# Minibinder mutants against bacterial ATP synthase subunit delta

The target is bacterial ATP synthase subunit delta.

Target sequence: MNYNRVAFRYAKALLLSCDNDEKLKTVFNDMMFVKKTFEESQELKIFIDSKVIKDSDKLATLNNIFDNLDNLSKNMVKLLMKNRRIDLFDDVSNSFTIIYNKHVGNQEVILKTASAVSSSKMEEIENKVKALTSKNVNLTNVVDQEIVGGFVLRVGDLQYNASFKNQLKKLEQEFLNISIQ

Starting binder: SLVERLVDFVRESGDARAAFEEVKDEVGDTNEFLAAAAKELRKRGMSDGIIELAIAVIDYDPENIDFDRIERLAQ

Predicted starting complex, target first:
């Protein structure tokens, strides 16, 4: 179950309101900026979560910080304020990133190995995962010396359909065969 | 049509949630309704109304919403 189902609802609604890929990409860049701004400013998070600061003051501050956002992104801020859910804005930005990556077919993949994998081997693995999933793949190698032989392949953190389990098992078997050689 | 009635309400009032509340008991499939309404709102340049309407429909019928289907129907 997704942790913040309400934030996902807002993020999905924002995605639906984007009528072309250019607008969708613009809004994605806006949500990435929002995400980074909250990551870099504990003070902003405390400000937004405050129960004593007036909503009008919160909106004025957010409009100043986020003045350069697209109108759809600004309207999401206004809607969150209208519904008294501006506390969700950080979560909405995070949820939108996840939904956007699924929408454009990007797949986050983590490859854990005992030692660093060469760039040529990383490209080979990325191409095989891309072929299996039919998505663009962002492959990251994480070195974990506690892994005893072989590797661990992790595809995303989001719930997705169960058919991927069988495809992942086949891919893992292919990589184990390569490693034994 | 129900969609046209909703969109006319949204245009006149500026309040997609209020417009949905007027018609919600007549709505059949919420996914088909949202897709059709979003398409009409886009056609009229009212993208802001889509955000508010989507929230209203999701809040009304949260367990039945299928965004992949809505996107396909709205194309």
């Amino acid at each position: 179950m997704n942790y913040n189902r309400v934030a996902f609802r807002y993020a999905k609604a924002l995605l639906l309101s984007c009528d072309n890929d250019e607008k969708l990409k613009t809004v994605f860049n806006d949500m990435m900026f929002v995400k980074k701004t909250f990551e870099e400013s504990q003070e902003l998070k405390i400000f937004i979560d405050s129960k004593v600061i007036k909503d009008s003051d919160k909106l004025a501050t957010l409009n100043n910080i986020f003045d350069n956002l697209d109108n759809l992104s600004k309207n999401m801020v206004k809607l969150l304020m209208k519904n008294r859910r501006i506390d969700l804005f950080d979560d909405v930005s995070n949820s939108f990133t996840i939904i956007y990556n699924k929408h454009v077919g990007n797949q986050e993949v983590i490859l854990k190995t005992a030692s660093a994998v060469s760039s040529s081997k990383m490209e080979e693995i990325e191409n095989k995962v891309k072929a299996l999933t039919s998505k663009n793949v962002n492959l990251t190698n994480v070195v974990d010396q506690e892994i005893v032989g072989g590797f661990v392949l992790r595809v995303g953190d989001l719930q997705y359909n169960a058919s991927f389990k069988n495809q992942l098992k086949k891919l893992e078997q292919e990589f184990l065969n390569i490693s034994i050689q | 049509s129900l969609v046209e009635r909703l969109v006319d309400f949204v245009r006149e009032s500026g309040d997609a949630r209020a417009a949905f509340e007027e018609v919600k008991d007549e709505v059949g499939d919420t996914n088909e309704f949202l897709a059709a309404a979003a398409k009409e709102l886009r056609k009229r340049g009212m993208s802001d109304g889509i955000i508010e309407l989507a929230i209203a429909v999701i809040d009304y019928d949260p367990e039945n919403i299928d965004f992949d289907r809505i996107e396909r129907l709205a194309q």

All structures and effects described here come from computation, and none is measured in an experiment.

## Asp15→Asn, Asp48→Ser and Asp59→Met

We begin with Asp15→Asn, Asp48→Ser and Asp59→Met in the binder, and the mutant ranks far worse than its parent, the starting design. In the parent, Asp48 hydrogen-bonds to the target's Asn75, while Asp15 and Asp59 make little or no contact. Serine may be too short for that bond, but the mutant cannot be placed reliably, and we cannot separate the three mutations.

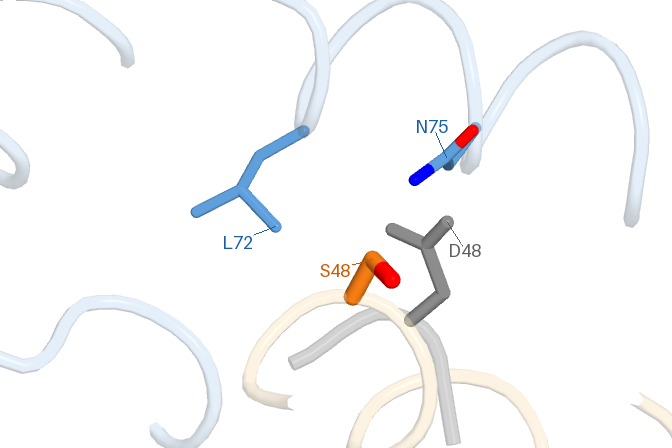
Asp48→Ser beside target Leu72 and Asn75, with the old side chain gray, the new one orange and the target's residues blue. The close-ups each come from a single predicted structure, whose polar contacts are dashed; only those that persist from model to model count as bonds in the text.

## Phe9→Leu and Phe67→Val

With Phe9→Leu and Phe67→Val, predicted affinity is about unchanged, and we keep the parent. Position 9 has no lasting contact either way. Val67 touches target Lys12, as the ring does, and adds Leu16. Elsewhere, binder Ile51 gains packing while Leu34 and Ile50 leave target Leu16 and Asp48 loses its hydrogen bond, so gains and losses may cancel.

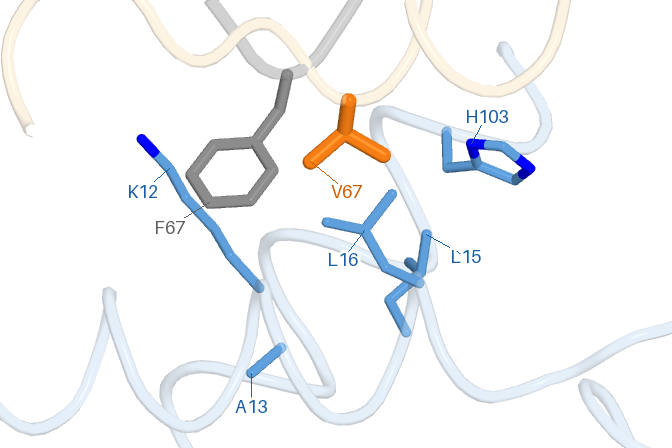
Phe67→Val with target Lys12, Leu15 and Leu16.

## Phe67→Leu

Phe67→Leu alone is inferior by the score. The parent's ring lies against target Lys12, and a flat aromatic face can suit lysine's long hydrocarbon stem. The mutant's binding geometry is uncertain, however, so the contacts offer no explanation.

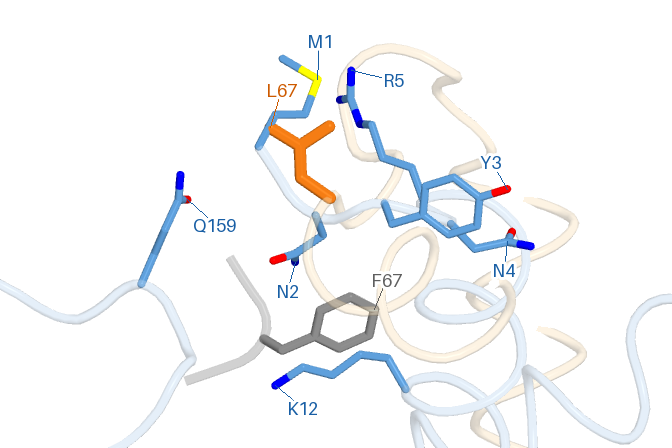
Phe67→Leu, overlaid on the parent's pose, with target Tyr3, Arg5 and Lys12.

## Asp15→Glu, Arg42→Trp and Ile51→Asn

Combine Asp15→Glu, Arg42→Trp and Ile51→Asn, and predicted affinity falls steeply. The parent's Arg42 hydrogen-bonds to the backbone of target Leu16, and Ile51 sits among target Leu14, Ser17 and Leu79. A polar amide probably suits that largely hydrophobic patch poorly, although no dependable model shows which mutation matters.

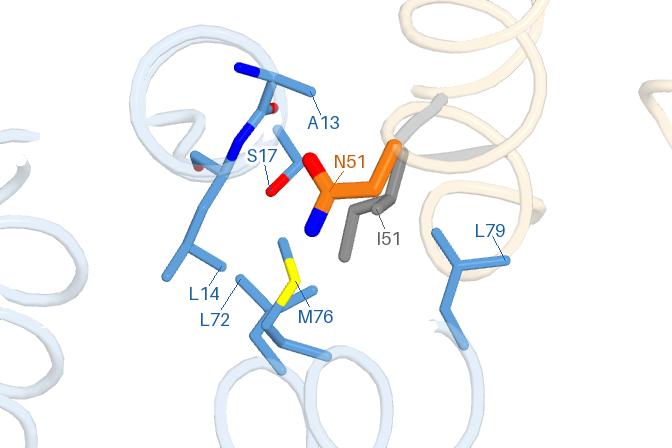
Ile51→Asn, overlaid on the parent's pose, with target Leu14, Ser17 and Leu79.

## Arg42→Lys, Glu52→Lys and Ile55→Thr

Arg42→Lys, Glu52→Lys and Ile55→Thr together are expected to reduce affinity greatly. Lacking a trustworthy complex, we reason from the parent. Its Glu52 forms a salt bridge with target Lys82, which a lysine could repel. Its Ile55 covers target Tyr10 and Ala13, where threonine would offer less hydrophobic surface.

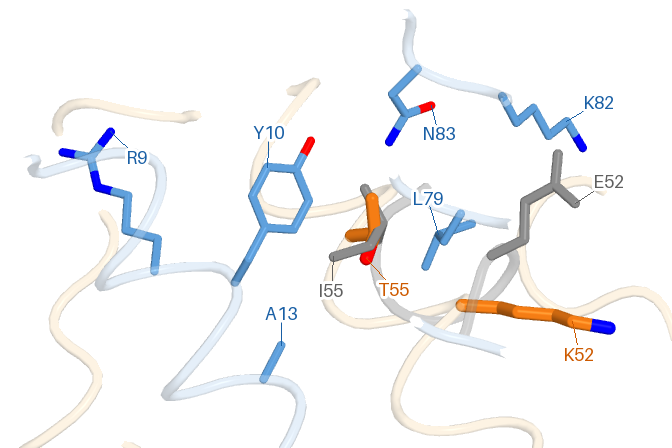
Ile55→Thr and Glu52→Lys with target Tyr10, Ala13 and Lys82.

## Arg42→Glu

The single mutant Arg42→Glu ranks far worse. Arginine donates a hydrogen bond to the target's Leu16 backbone and rests against its Asp19. Glutamate cannot donate that bond and would bring two negative charges together, a plausible cause even though the mutant's position is unresolved.

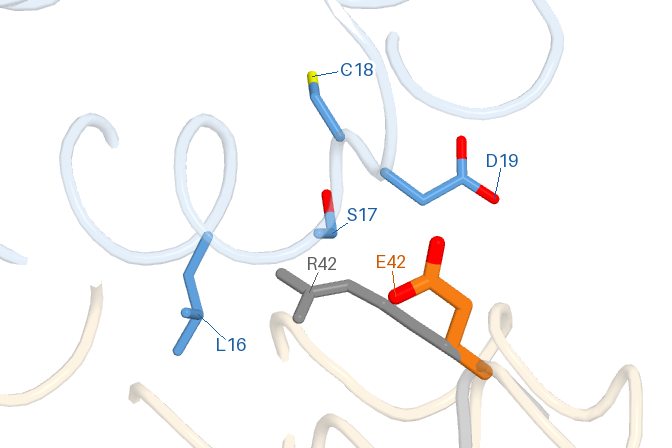
Arg42→Glu, overlaid on the parent's pose, with target Leu16 and Asp19.

## Asp48→Ala, Glu52→Asp and Ala54→Ile

For Asp48→Ala, Glu52→Asp and Ala54→Ile, predicted affinity is much lower. All three lie in the binder's fourth helix, and no clear binding mode emerges. Alanine gives up the hydrogen bond to target Asn75, aspartate has less reach toward Lys82, and isoleucine may crowd Ala13. Any of these could contribute.

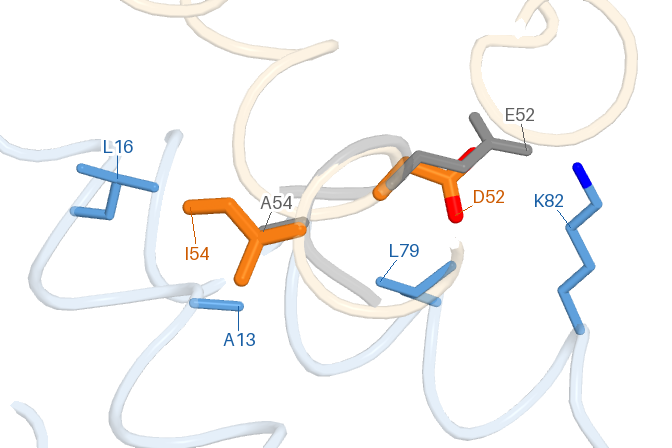
Ala54→Ile and Glu52→Asp, overlaid on the parent's pose, with target Ala13 and Lys82.

## Phe67→Ile

Phe67→Ile is far inferior by the score. It removes the ring from target Lys12, and the modelled complex becomes unreliable. We might blame isoleucine's branching near the backbone, which helices disfavor, but valine shares that feature and is tolerated alongside Phe9→Leu. The size of this loss remains unexplained.

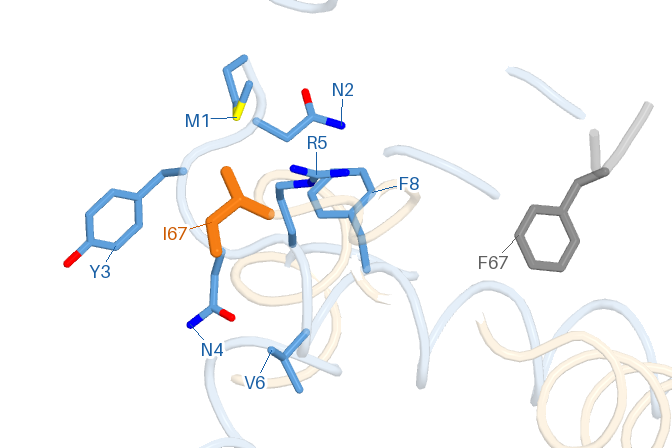
Phe67→Ile, overlaid on the parent's pose, with target Tyr3, Arg5 and Phe8.

## Ser47→Phe

With Ser47→Phe, predicted affinity falls. This serine in the fourth helix only grazes target Ser17, Asp19 and Leu72. A bulky ring may not fit at this partly polar edge, though the mutant's structure is too uncertain to confirm it.

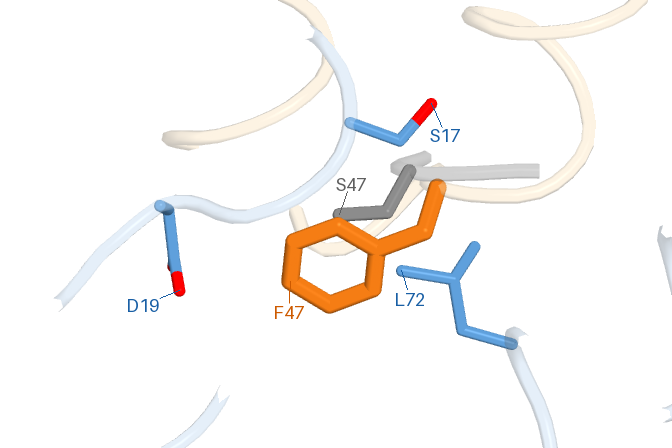
Ser47→Phe with target Ser17, Asp19 and Leu72.

## Asp15→Phe, Arg42→Met and Glu52→Phe

The mutant carrying Asp15→Phe, Arg42→Met and Glu52→Phe ranks far worse than the parent, which is still the starting design. It finds no well-defined placement. Hydrophobic side chains can replace neither the hydrogen bond to target Leu16 nor the salt bridge to Lys82, which may account for the drop.

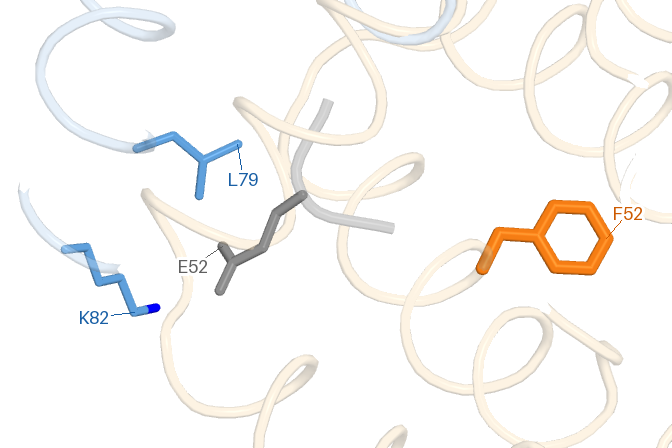
Glu52→Phe, overlaid on the parent's pose, with target Leu79 and Lys82.

## Ile51→Met

With Ile51→Met, predicted affinity rises sharply, and this mutant becomes the parent. Methionine keeps isoleucine's contacts with target Leu14 and Leu79 and adds Ala13, Asn75 and Met76, along with a backbone hydrogen bond to Ser17. Its longer, flexible side chain probably fills the space between the target's helices more fully. The gain comes even though binder Asp48 loses its hydrogen bond to target Asn75.

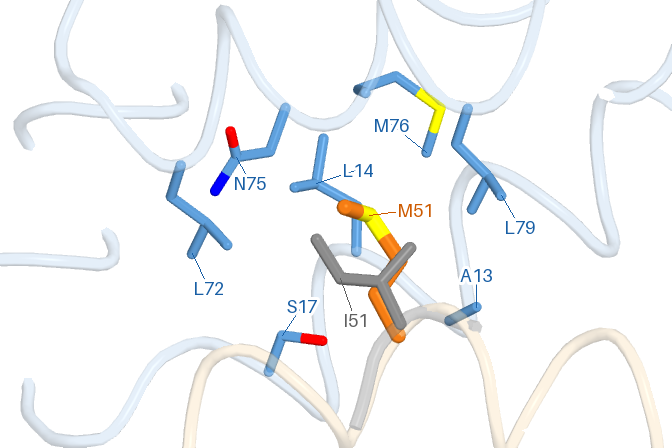
Ile51→Met with target Ala13, Leu14, Ser17, Asn75, Met76 and Leu79.

## Ile50→Leu, Ile55→Leu and Phe67→Leu

Ile50→Leu, Ile55→Leu and Phe67→Leu together are superior by the score, and all three carry forward. Leu50 keeps the contacts with target Leu16 and Ser17. Leu55 stays on target Tyr10 and Leu79 but trades Ala13 for Arg9, and Leu67 adds target Leu15 and Leu16 to Lys12. Binder Asp48 regains its hydrogen bond, while Arg42 and Ser47 lose polar links to target Asp19.

Broader hydrophobic packing may explain the gain, but no single leucine can take the credit. Remember that Phe67→Leu alone ranks worse in the starting design: either context matters or the other mutations outweigh it.

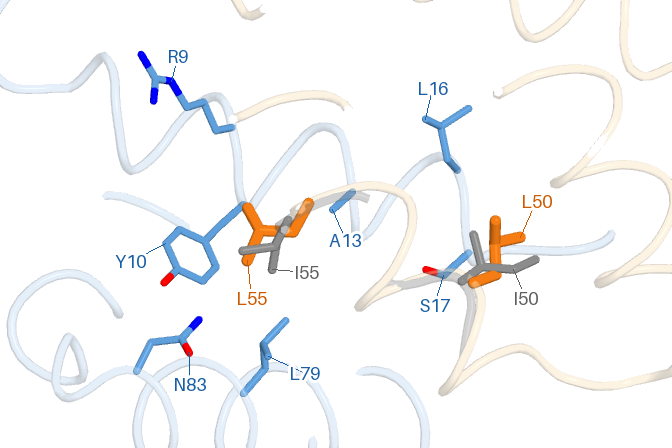
Ile55→Leu and Ile50→Leu with target Arg9, Tyr10, Leu16, Ser17 and Leu79.

## Ala38→Ile and Glu71→Arg

Ala38→Ile with Glu71→Arg is expected to enhance affinity, giving us a new parent. In the third helix, Ala38 has no stable contact, and isoleucine merely brushes target Leu16. In the fifth, Glu71 lies against target Leu16 and His103. Arginine there forms a salt bridge with target Asp21, hydrogen-bonds to His103 and the Cys18 backbone, and leans on Leu15. Its reach and positive charge make it the likelier contributor, though neither mutation is tested alone.

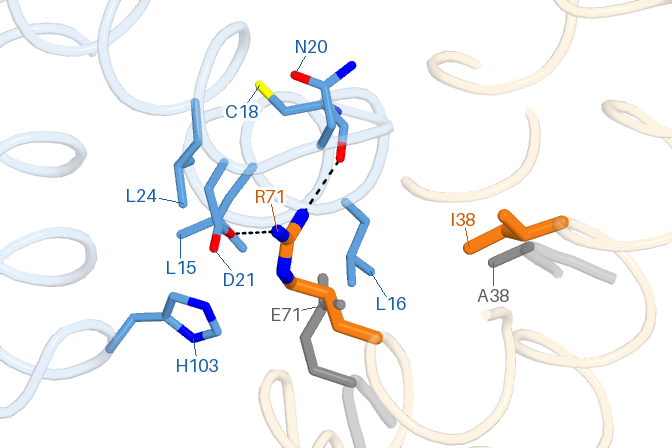
Glu71→Arg and Ala38→Ile with target Leu15, Leu16, Cys18, Asp21 and His103.

## Leu55→Arg

Predicted affinity is far lower with Leu55→Arg, so the parent stays. Leucine nestles against target Arg9, Tyr10 and Leu79. Arginine abandons them for target Val148, and binder Met51 loses target Leu72. A positive charge probably fits poorly on a hydrophobic patch beside the target's own arginine.

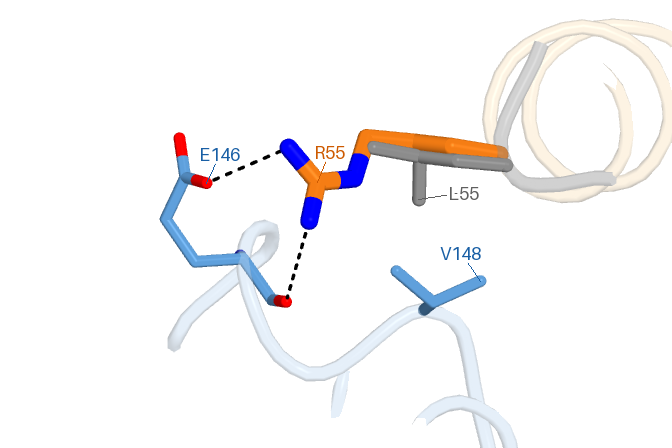
Leu55→Arg, with the parent overlaid on the mutant's pose, near target Glu146 and Val148.

## Leu55→Trp, Ile58→Glu and Pro62→Arg

Leu55→Trp, Ile58→Glu and Pro62→Arg give a mutant that ranks far worse. Tryptophan retains leucine's partners, but Glu58 loses isoleucine's contact with target Ala13. In the binder's loop, Pro62 rests on target Arg9, and its replacement brings a like charge close. Binder Arg71 also loses target Leu15 and Cys18. Repulsion and disturbed packing may both contribute, despite a new hydrogen bond from binder Arg17 to target Asn83.

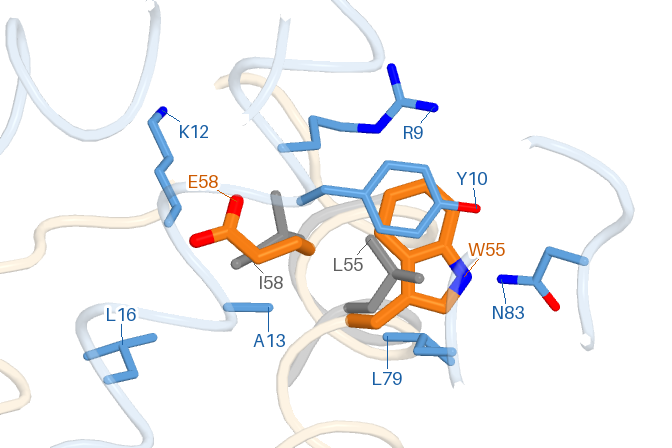
Leu55→Trp and Ile58→Glu with target Arg9, Tyr10, Lys12, Ala13 and Leu79.

## What this target wants

The best design carries Ala38→Ile, Ile50→Leu, Ile51→Met, Ile55→Leu, Phe67→Leu and Glu71→Arg. It ranks far better than the start, and its interface is modelled with confidence.

Its sequence: SLVERLVDFVRESGDARAAFEEVKDEVGDTNEFLAAAIKELRKRGMSDGLMELALAVIDYDPENIDLDRIRRLAQ

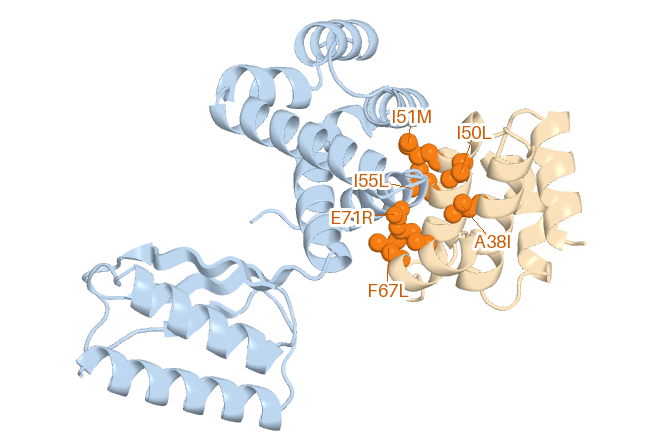
The final complex, with the target pale blue, the binder pale orange and side chains that differ from the start as orange spheres.

The predictions favor a hydrophobic face on the binder's fourth helix. The clearest preference is methionine at 51, reaching target Ala13, Met76 and Leu79. Around it sit leucines at 50 and 55, a small alanine at 54 and isoleucine at 58. From the fifth helix, Leu67 and Ile70 cover target Leu16, although the evidence at 67 is mixed.

At the rim, the predictions favor complementary polar groups: Arg42 for the target's Leu16 backbone, Arg71 for its Asp21 and His103, and acids at 52, 59 and 63 for its Lys82, Arg9 and Arg5, respectively.

Single mutants argue against glutamate at binder position 42, phenylalanine at 47, arginine at 55 and isoleucine at 67. Combined mutants suggest, less firmly, avoiding polar residues at 51 and 58 and positive charges facing target Lys82 or Arg9.